A binder for this site on a bacterial putative gamma-glutamylcyclotransferase faced a mixed chemical problem. The strands offered hydrophobic patches interspersed with arginines, while the neighbouring loops and helices presented acids, polar side chains and backbone groups that give up their water only at a cost.

The target sequence was: MDHLFAYGTLMCEDIMEEVAGCRLTSEPGILRGYRRRRVKGQLYPGIAPEAGQAVEGVVYRHVPDSAWLRLDRFEGPMYVRRLVEVESTDGRRERAFAYVVRHSFLDRLGEEDWDFATFLREGKMRFRETYEGYSRWA

The starting minibinder, 66 residues long, was: NLDEELANRKFTDKEIDKLAELYMKDKGWYKTGKVSDGDKAEVRDMFKKALKNNSELARSYLRRVL

Co-folded model of the target and the binder:
């Protein structure tokens, strides 16, 4: 089963459980060579390649196939899965999929870095109430 | 078995295109607008890497193409 590197709203294990349809635990990880920015007009982020930058996030290991279907629907058309190398806290490197901003949607990224602590304090409730991904499930 | 076979097999551009097309259809990209050549190149590259690393994503799409 494939691993997921989550760098945005899915870093919240309660949101991840809700989306995935199962309980998954995470461990910290770092993705180098990417920058995390806020999507224009939205409470959620995207990442795209940028040399010299790094993204702190979490790894969910052994994500089941049923969860991947739900994740794909939740994330929608702006993102594509990309196989990336993630550095764990013990220095090991492992491969995981991340939802990276699709080439055609790069102009949707704003100039502002996305801050997880700010999201937890100010954005999470509104995100859960308003994000269109919650309505994409079939 | 399939895992060992994938590790040693080389895949043609046509096979990679087939996998990429299925993925983009599943994501609904053709329903929501145009799919650019850049988008297609990204998905093709993702499958090349996923096949090389014997990911479950790659195996699941291969079973559908046979």
């Amino acid at each position: 089963m494939d691993h997921l590197f989550a760098y945005g709203t899915l870093m919240c294990e309660d949101i991840m459980e809700e989306v995935a349809g199962c309980r998954l635990t995470s461990e910290p990880g770092i993705l180098r060579g990417y920058r995390r920015r806020r999507v224009k007009g939205q409470l959620y982020p995207g990442i795209a390649p940028e040399a010299g930058q790094a993204v702190e996030g979490v790894v969910y290991r052994h994500v089941p196939d049923s969860a991947w279907l739900r994740l794909d629907r939740f994330e929608g058309p702006m993102y594509v899965r990309r196989l990336v190398e993630v550095e764990s806290t013990d220095g090991r490197r492992e491969r995981a999929f991340a939802y990276v901003v699709r080439h055609s949607f790069l102009d949707r990224l704003g100039e502002e870095d996305w801050d997880f602590a700010t999201f937890l304090r100010e954005g999470k409730m509104r995100f859960r109430e308003t994000y269109e991904g919650y309505s994409r499930w079939a | 078995n399939l895992d060992e076979e994938l590790a040693n097999r080389k895949f043609t551009d046509k096979e990679i295109d087939k996998l990429a097309e299925l993925y983009m259809k599943d994501k609904g990209w053709y329903k929501t607008g145009k799919v650019s050549d850049g988008d297609k190149a990204e998905v093709r590259d993702m499958f090349k890497k996923a096949l090389k690393n014997n990911s479950e994503l790659a195996r699941s799409y291969l079973r559908r193409v046979l």

Each mutant was built on the working design, the best one so far, and compared with it. All structures and outcomes here were computed, and none was confirmed by experiment.

The first mutant changed binder glutamate 56 to leucine. At the start of helix 4, Glu56 had hydrogen-bonded through its backbone to target Asp2, with its charge near target Asp65. Predicted affinity fell sharply. Leucine kept the backbone bond and removed the like-charge pairing, but a greasy side chain may have been ill suited to such acidic surroundings.

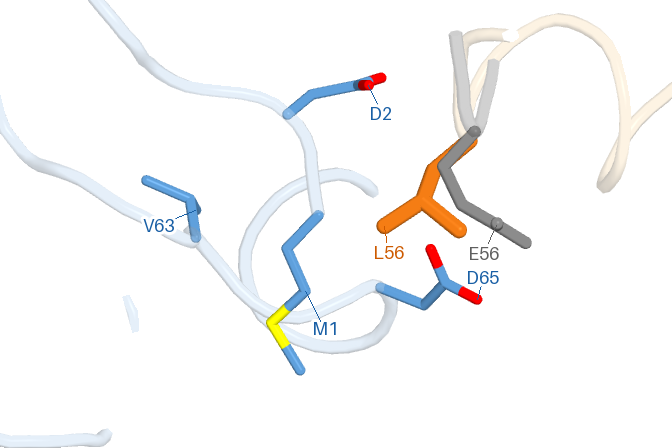
Glutamate 56 to leucine near target Asp2 and Asp65, with the old side chain gray, the new one orange and target residues blue. Here and below, any dashes link polar atoms that lie close in one sampled model; the text follows the consensus of the predictions, so the two can differ.

The same glutamate 56, still beside those target acids, was next changed to glycine. The modelled interface improved, and this became the working design. The backbone bond to target Asp2 survived, and binder Lys49 no longer sat close to target Arg82. Glycine plausibly relieved the repulsion from target Asp65 without leaving a hydrophobic group in its place.

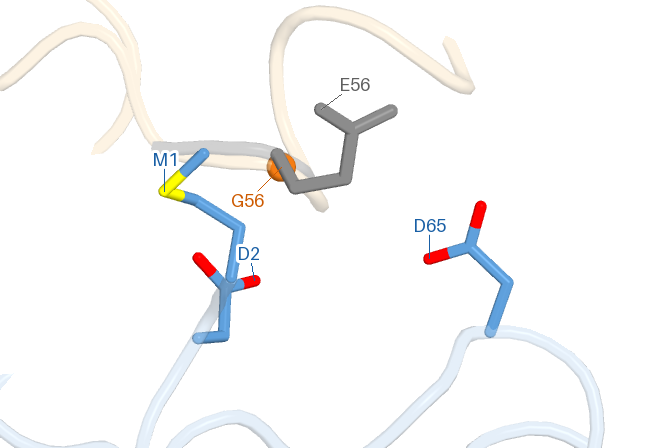
Glutamate 56 to glycine, with target Met1, Asp2 and Asp65.

In the binder loop after helix 2, tryptophan 29, which rested against target Pro77, Val80 and Arg102, was changed to phenylalanine. The mutant was a better predicted binder and was carried forward. Phe29 kept those partners, while binder Thr32 gained contact with target Pro77 and Phe105 and a hydrogen bond to Arg102. The smaller ring may have let the loop settle closer.

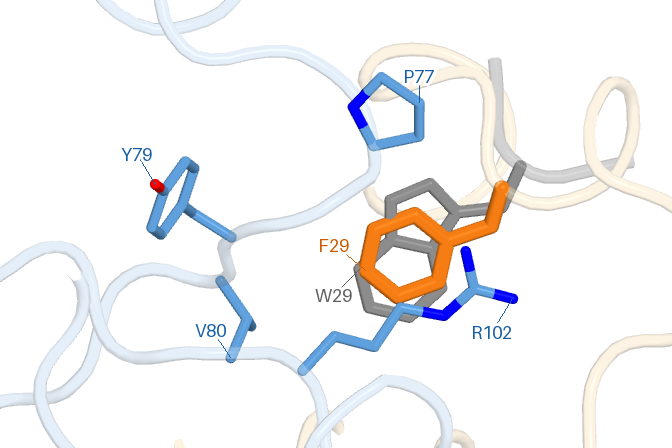
Tryptophan 29 to phenylalanine among target Pro77, Tyr79, Val80 and Arg102.

Serine 36 to glutamine was then paired with glutamate 42 to threonine. Ser36, in the same loop, had only grazed target His103 and Ser104. Glu42, on helix 3, had touched target Val80 and His103, bonded to the His103 backbone and formed a salt bridge with Arg82. The modelled interaction became much weaker, with no reliable placement of the binder. Threonine lacks glutamate's reach and charge, but either substitution could have been responsible.

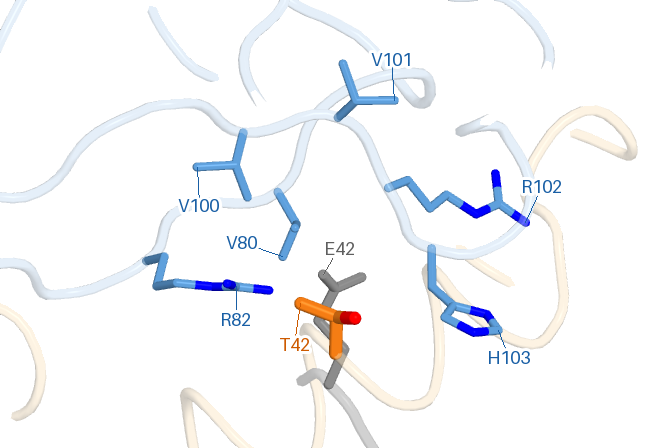
Glutamate 42 to threonine, overlaid on the working design's pose, near target Val80, Arg82, Arg102 and His103.

Leucine 57 to histidine altered a helix 4 residue that lay against target Arg81 and Phe97 and made a backbone bond to Asp2. It was inferior by the score. Histidine retained these contacts and added a hydrogen bond to target Arg81, and binder Lys34 gained contacts too, although Glu42 left target Val80. Perhaps the new bonds did not repay the cost of placing a polar ring against target Phe97.

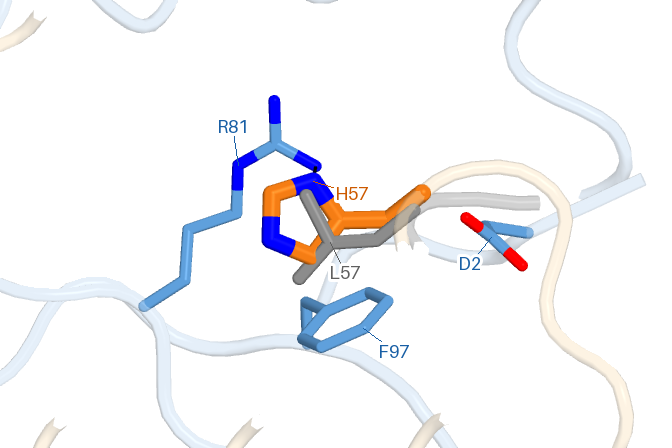
Leucine 57 to histidine beside target Asp2, Arg81 and Phe97.

Another mutant combined lysine 27 to arginine with lysine 34 to arginine. Lys27, on helix 2, had touched target Asp72 and hydrogen-bonded to the backbones of Asp72, Gly76 and Tyr79, whereas Lys34, in the loop, merely brushed target Arg102. Predicted affinity rose, and both substitutions entered the working design. Arg27 formed a salt bridge with target Asp72 while keeping the Gly76 and Tyr79 bonds. Arg34 bonded to target Arg102 and Ser104, lay along Ser104 and Phe105, and paired with Asp107. Binder Ser36 and Asp39 also gained hydrogen bonds to that target loop. Arginine's broad, charged tip can serve several acceptors at once, which probably helped, though neither substitution was tested alone.

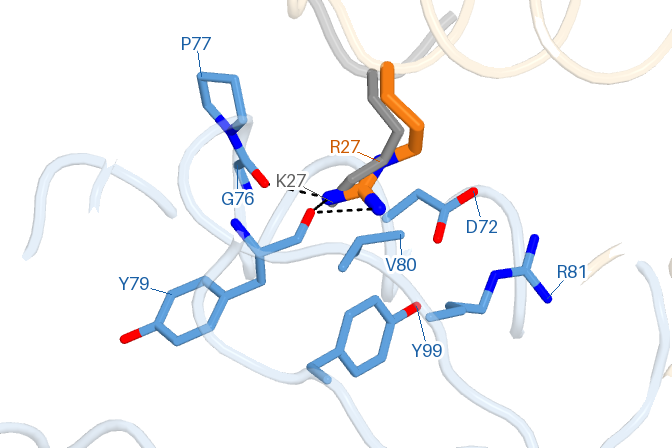
Lysine 27 to arginine, with target Asp72, Gly76 and Tyr79 among the surrounding residues.

On helix 3, alanine 50, in faint contact with target Leu83 and Phe97, was changed to histidine. The modelled interface deteriorated greatly. His50 pressed against both residues, but binder Met46 lost target Phe97, and Arg34 and Glu42 also gave up contacts. The ring probably needed more room than was available.

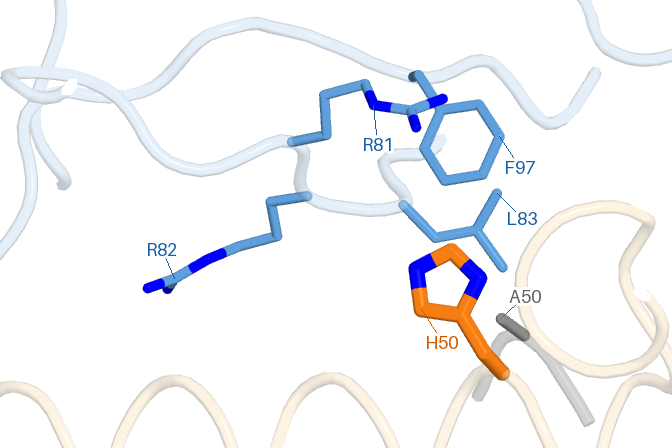
Alanine 50 to histidine facing target Arg81, Arg82, Leu83 and Phe97.

Methionine 46 to isoleucine came together with serine 55 to leucine. Both old residues had touched target Phe97, from helix 3 and the following loop respectively. The result was a poorer predicted binder. Ile46 exchanged target Phe97 for Val80 and Arg82, Leu55 reached Leu83 as well as Phe97, and binder Glu42 shifted, losing its bond to the target His103 backbone. The pair may have disturbed the seating of helix 3.

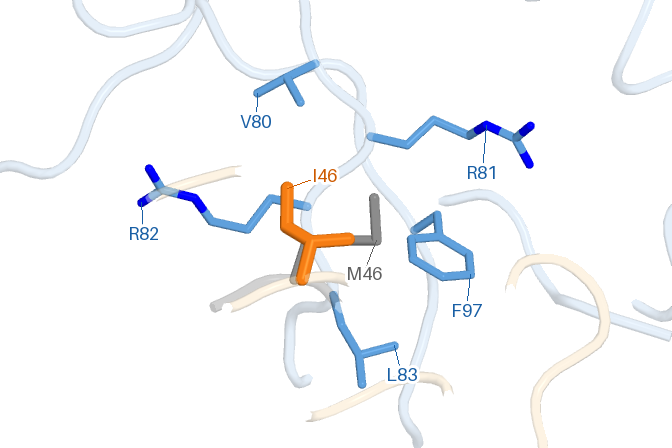
Methionine 46 to isoleucine near target Val80, Arg82 and Phe97.

Arginine 27 to leucine replaced the binder's salt bridge partner for target Asp72 and its donor to the Gly76 and Tyr79 backbones. The modelled interaction got weaker. Leucine still touched target Asp72 but made none of those bonds, and binder Asp45 lost a salt bridge to target Arg82. Hydrocarbon alone apparently could not satisfy this cluster of oxygens.

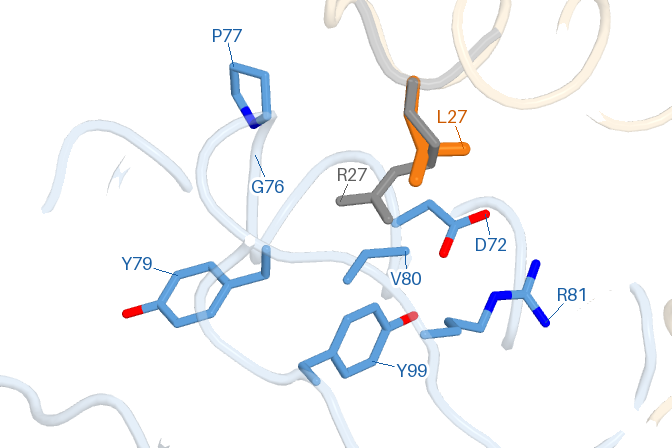
Arginine 27 to leucine, with target Asp72, Gly76 and Tyr79.

Alanine 50, at the edge of target Leu83 and Phe97, was also changed to glutamine. Predicted affinity dropped steeply. Gln50 contacted both and bonded to the target Arg81 backbone, yet binder Arg27 lost its salt bridge and Glu42 lost contact with target Arg82 and Arg102. As with histidine, a larger polar residue here seemed to gain local contacts at the expense of the wider fit.

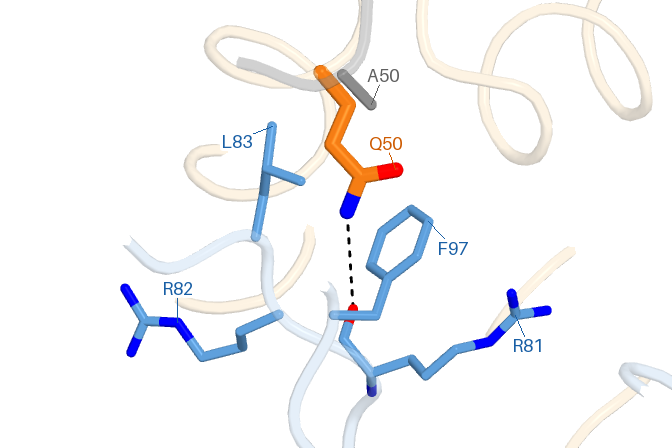
Alanine 50 to glutamine beside target Arg81, Leu83 and Phe97.

Aspartate 39 to asparagine concerned a helix 3 residue that formed a salt bridge with target Arg102 and hydrogen bonds with His103 and Ser104. This mutant was far inferior by the score, and its position on the target became uncertain. Asparagine is nearly the same size, so the likely cause was the loss of charge and the replacement of an acceptor oxygen with a donor group.

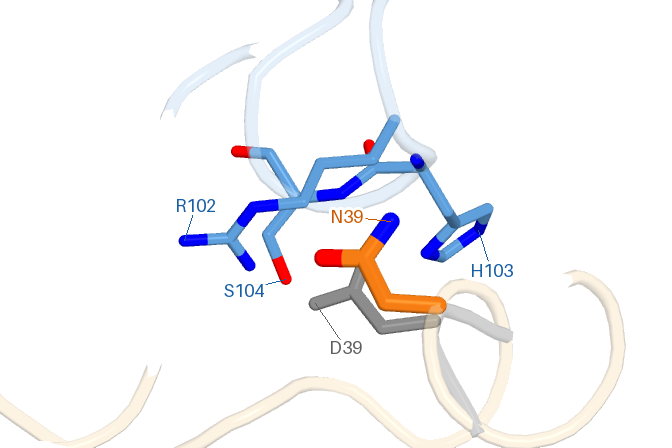
Aspartate 39 to asparagine, overlaid on the working design's pose, with target Arg102, His103 and Ser104.

Serine 36 to glutamine was next combined with aspartate 39 to tyrosine. Both old residues had hydrogen-bonded to target His103 and Ser104, and Asp39 also paired with Arg102. The modelled interface deteriorated severely, leaving no trustworthy arrangement to inspect. Losing the aspartate could have sufficed, judging by the asparagine mutant, though Gln36 may have contributed.

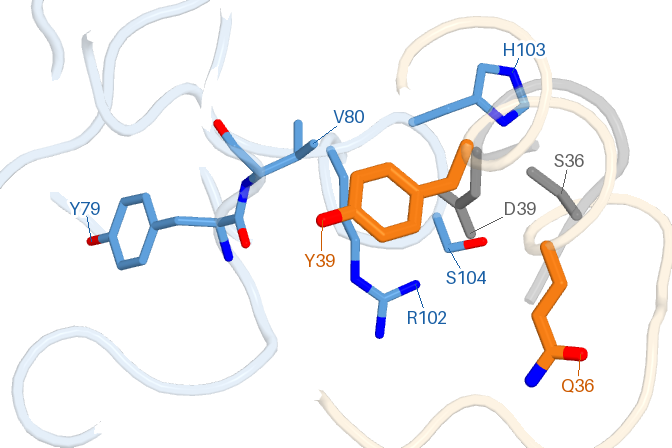
Aspartate 39 to tyrosine and serine 36 to glutamine, overlaid on the working design's pose, near target Arg102, His103 and Ser104.

Tyrosine 23 to threonine was accompanied by glutamate 42 to aspartate. Tyr23, on helix 2, had covered target Val80 and bonded to the Arg81 backbone, while Glu42 lay against target Arg82, Arg102 and His103. This was a much poorer predicted binder, without a well-defined docking position. Both replacements were shorter and may have failed to reach their partners, but their effects could not be separated.

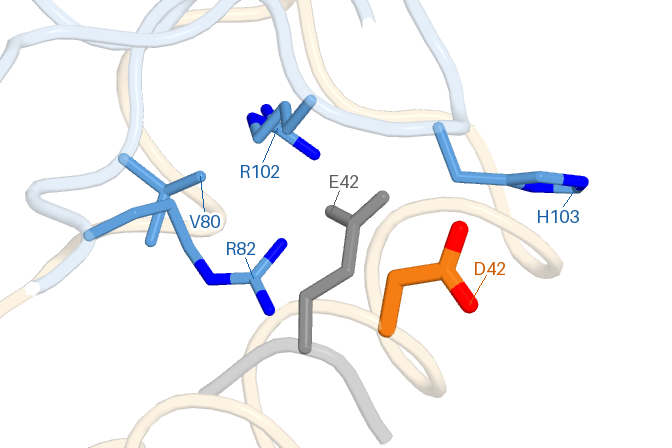
Glutamate 42 to aspartate, overlaid on the working design's pose, with target Val80, Arg82, Arg102 and His103.

Phenylalanine 29, by then nestled among target Pro77, Tyr79, Val80 and Arg102, was changed to histidine. Predicted affinity fell a long way, and the binder could not be placed with assurance. Since tryptophan and phenylalanine had both been accommodated, histidine was probably too small or too polar for this largely hydrophobic patch.

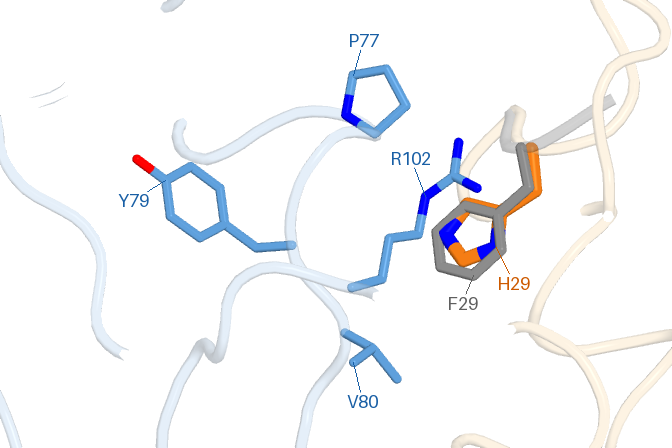
Phenylalanine 29 to histidine, overlaid on the working design's pose, among target Pro77, Tyr79, Val80 and Arg102.

Glycine 38 to glutamine added a side chain where helix 3 had only skimmed target His103. The modelled interaction was essentially unchanged, and the working design kept its glycine. Gln38 leaned on target His103, but binder Ser36 lost its bond to that residue and Glu42 lost target Arg102, so gains and losses may have cancelled.

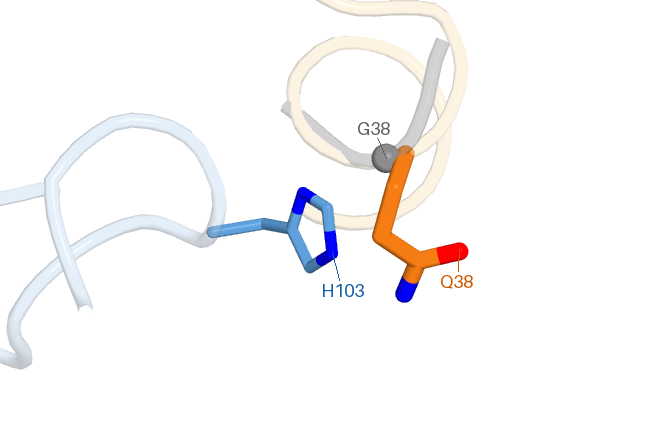
Glycine 38 to glutamine next to target His103.

Arginine 34 to phenylalanine was joined by methionine 46 to isoleucine. Arg34 had run along the target loop from Arg102 to Asp107, and Met46 had touched target Phe97. The mutant proved greatly inferior by the score and had no dependable binding geometry. Phenylalanine cannot form the salt bridge to target Asp107, a plausible cost, but Ile46 had also appeared in an earlier unfavourable pair.

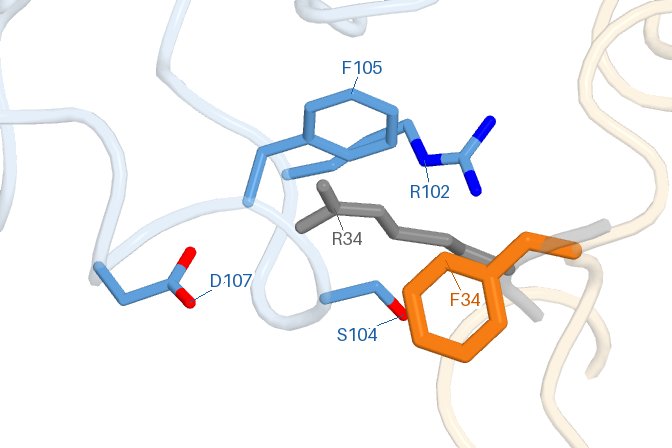
Arginine 34 to phenylalanine, with target Arg102, Ser104, Phe105 and Asp107.

Arginine 27 to tyrosine revisited the binder residue that held target Asp72, Gly76 and Tyr79. The modelled interaction weakened drastically. Tyr27 touched and hydrogen-bonded to target Asp72, but the salt bridge and backbone bonds vanished, as did the pairing of binder Asp45 with target Arg82. Together with the leucine result, this suggested a need for a flexible, positively charged donor, although the contacts did not explain why tyrosine cost more.

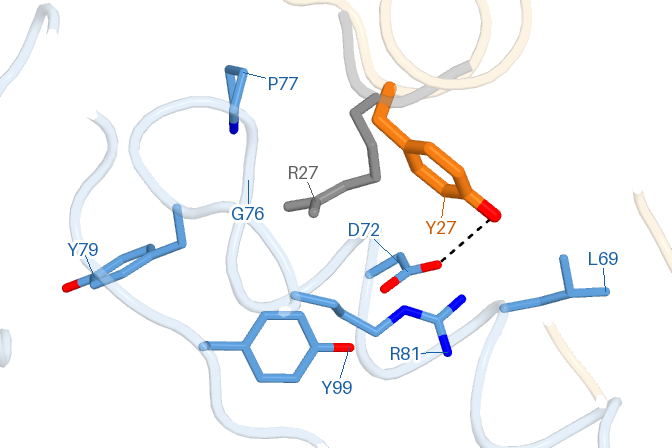
Arginine 27 to tyrosine near target Asp72, Gly76 and Tyr79.

Lysine 40 to arginine was tried with glycine 56 to lysine. Lys40, on helix 3, had no lasting contact with the target, and Gly56 made just its backbone bond to target Asp2. Predicted affinity stayed about level, so neither substitution was kept. Arg40 remained out of contact, while Lys56 preserved the bond and formed a salt bridge with target Asp65. A positive charge seemed tolerable here, but an exposed ion pair may be worth little in competition with water.

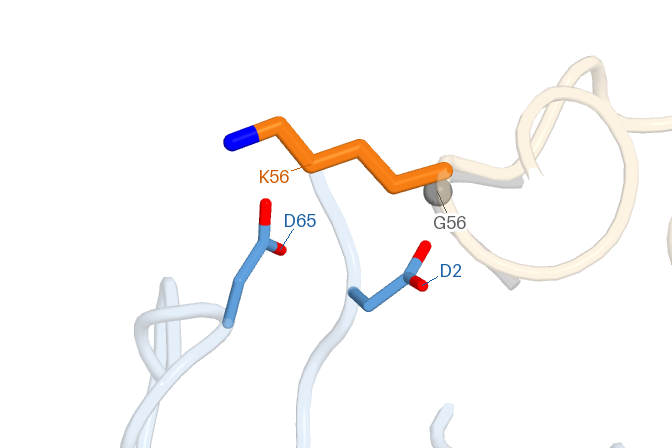
Glycine 56 to lysine, with target Asp2 and Asp65.

Valine 43 to tryptophan enlarged a helix 3 residue that had made only glancing contact with target Val80. The modelled interface deteriorated badly, and no convincing complex emerged. The bulky ring probably crowded either the interface or the binder's own helices.

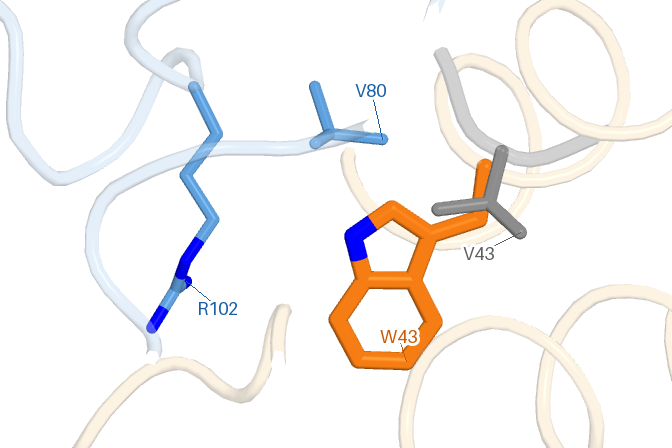
Valine 43 to tryptophan, overlaid on the working design's pose, near target Val80 and Arg102.

The best design overall therefore carried glutamate 56 to glycine, tryptophan 29 to phenylalanine, lysine 27 to arginine and lysine 34 to arginine. It was a far better predicted binder than the start, with a confidently modelled interface.

Its sequence was: NLDEELANRKFTDKEIDKLAELYMKDRGFYKTGRVSDGDKAEVRDMFKKALKNNSGLARSYLRRVL

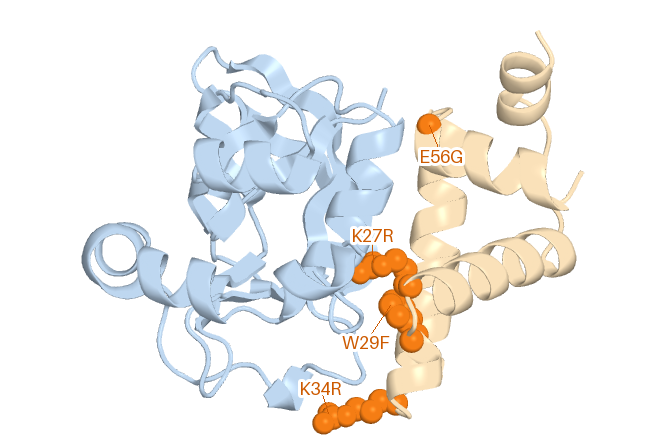
The final complex, with the target pale blue, the binder pale orange and the side chains that differ from the start as orange spheres.

For this target, the predictions favoured a hydrophobic ring surrounded by well-matched charges. Binder position 29 did best with phenylalanine against target Pro77, Tyr79, Val80 and Arg102. Position 39 needed aspartate facing target Arg102, His103 and Ser104, and position 27 suited arginine reaching target Asp72 and the nearby backbone. Arg34, stretching to target Asp107, was favoured alongside it. Binder Tyr23, Ser36, Glu42, Met46 and Ser55 also seemed worth keeping, though they were changed only in pairs.

Elsewhere, the predictions favoured leucine at binder position 57 against target Phe97, small residues at 43 and 50, and glycine at 56, where lysine appeared tolerable. They argued against glutamate or leucine at 56, histidine at 29 or 57, neutral replacements at 27 or 39, and added bulk at 43 or 50, even when the new residue made more contacts of its own.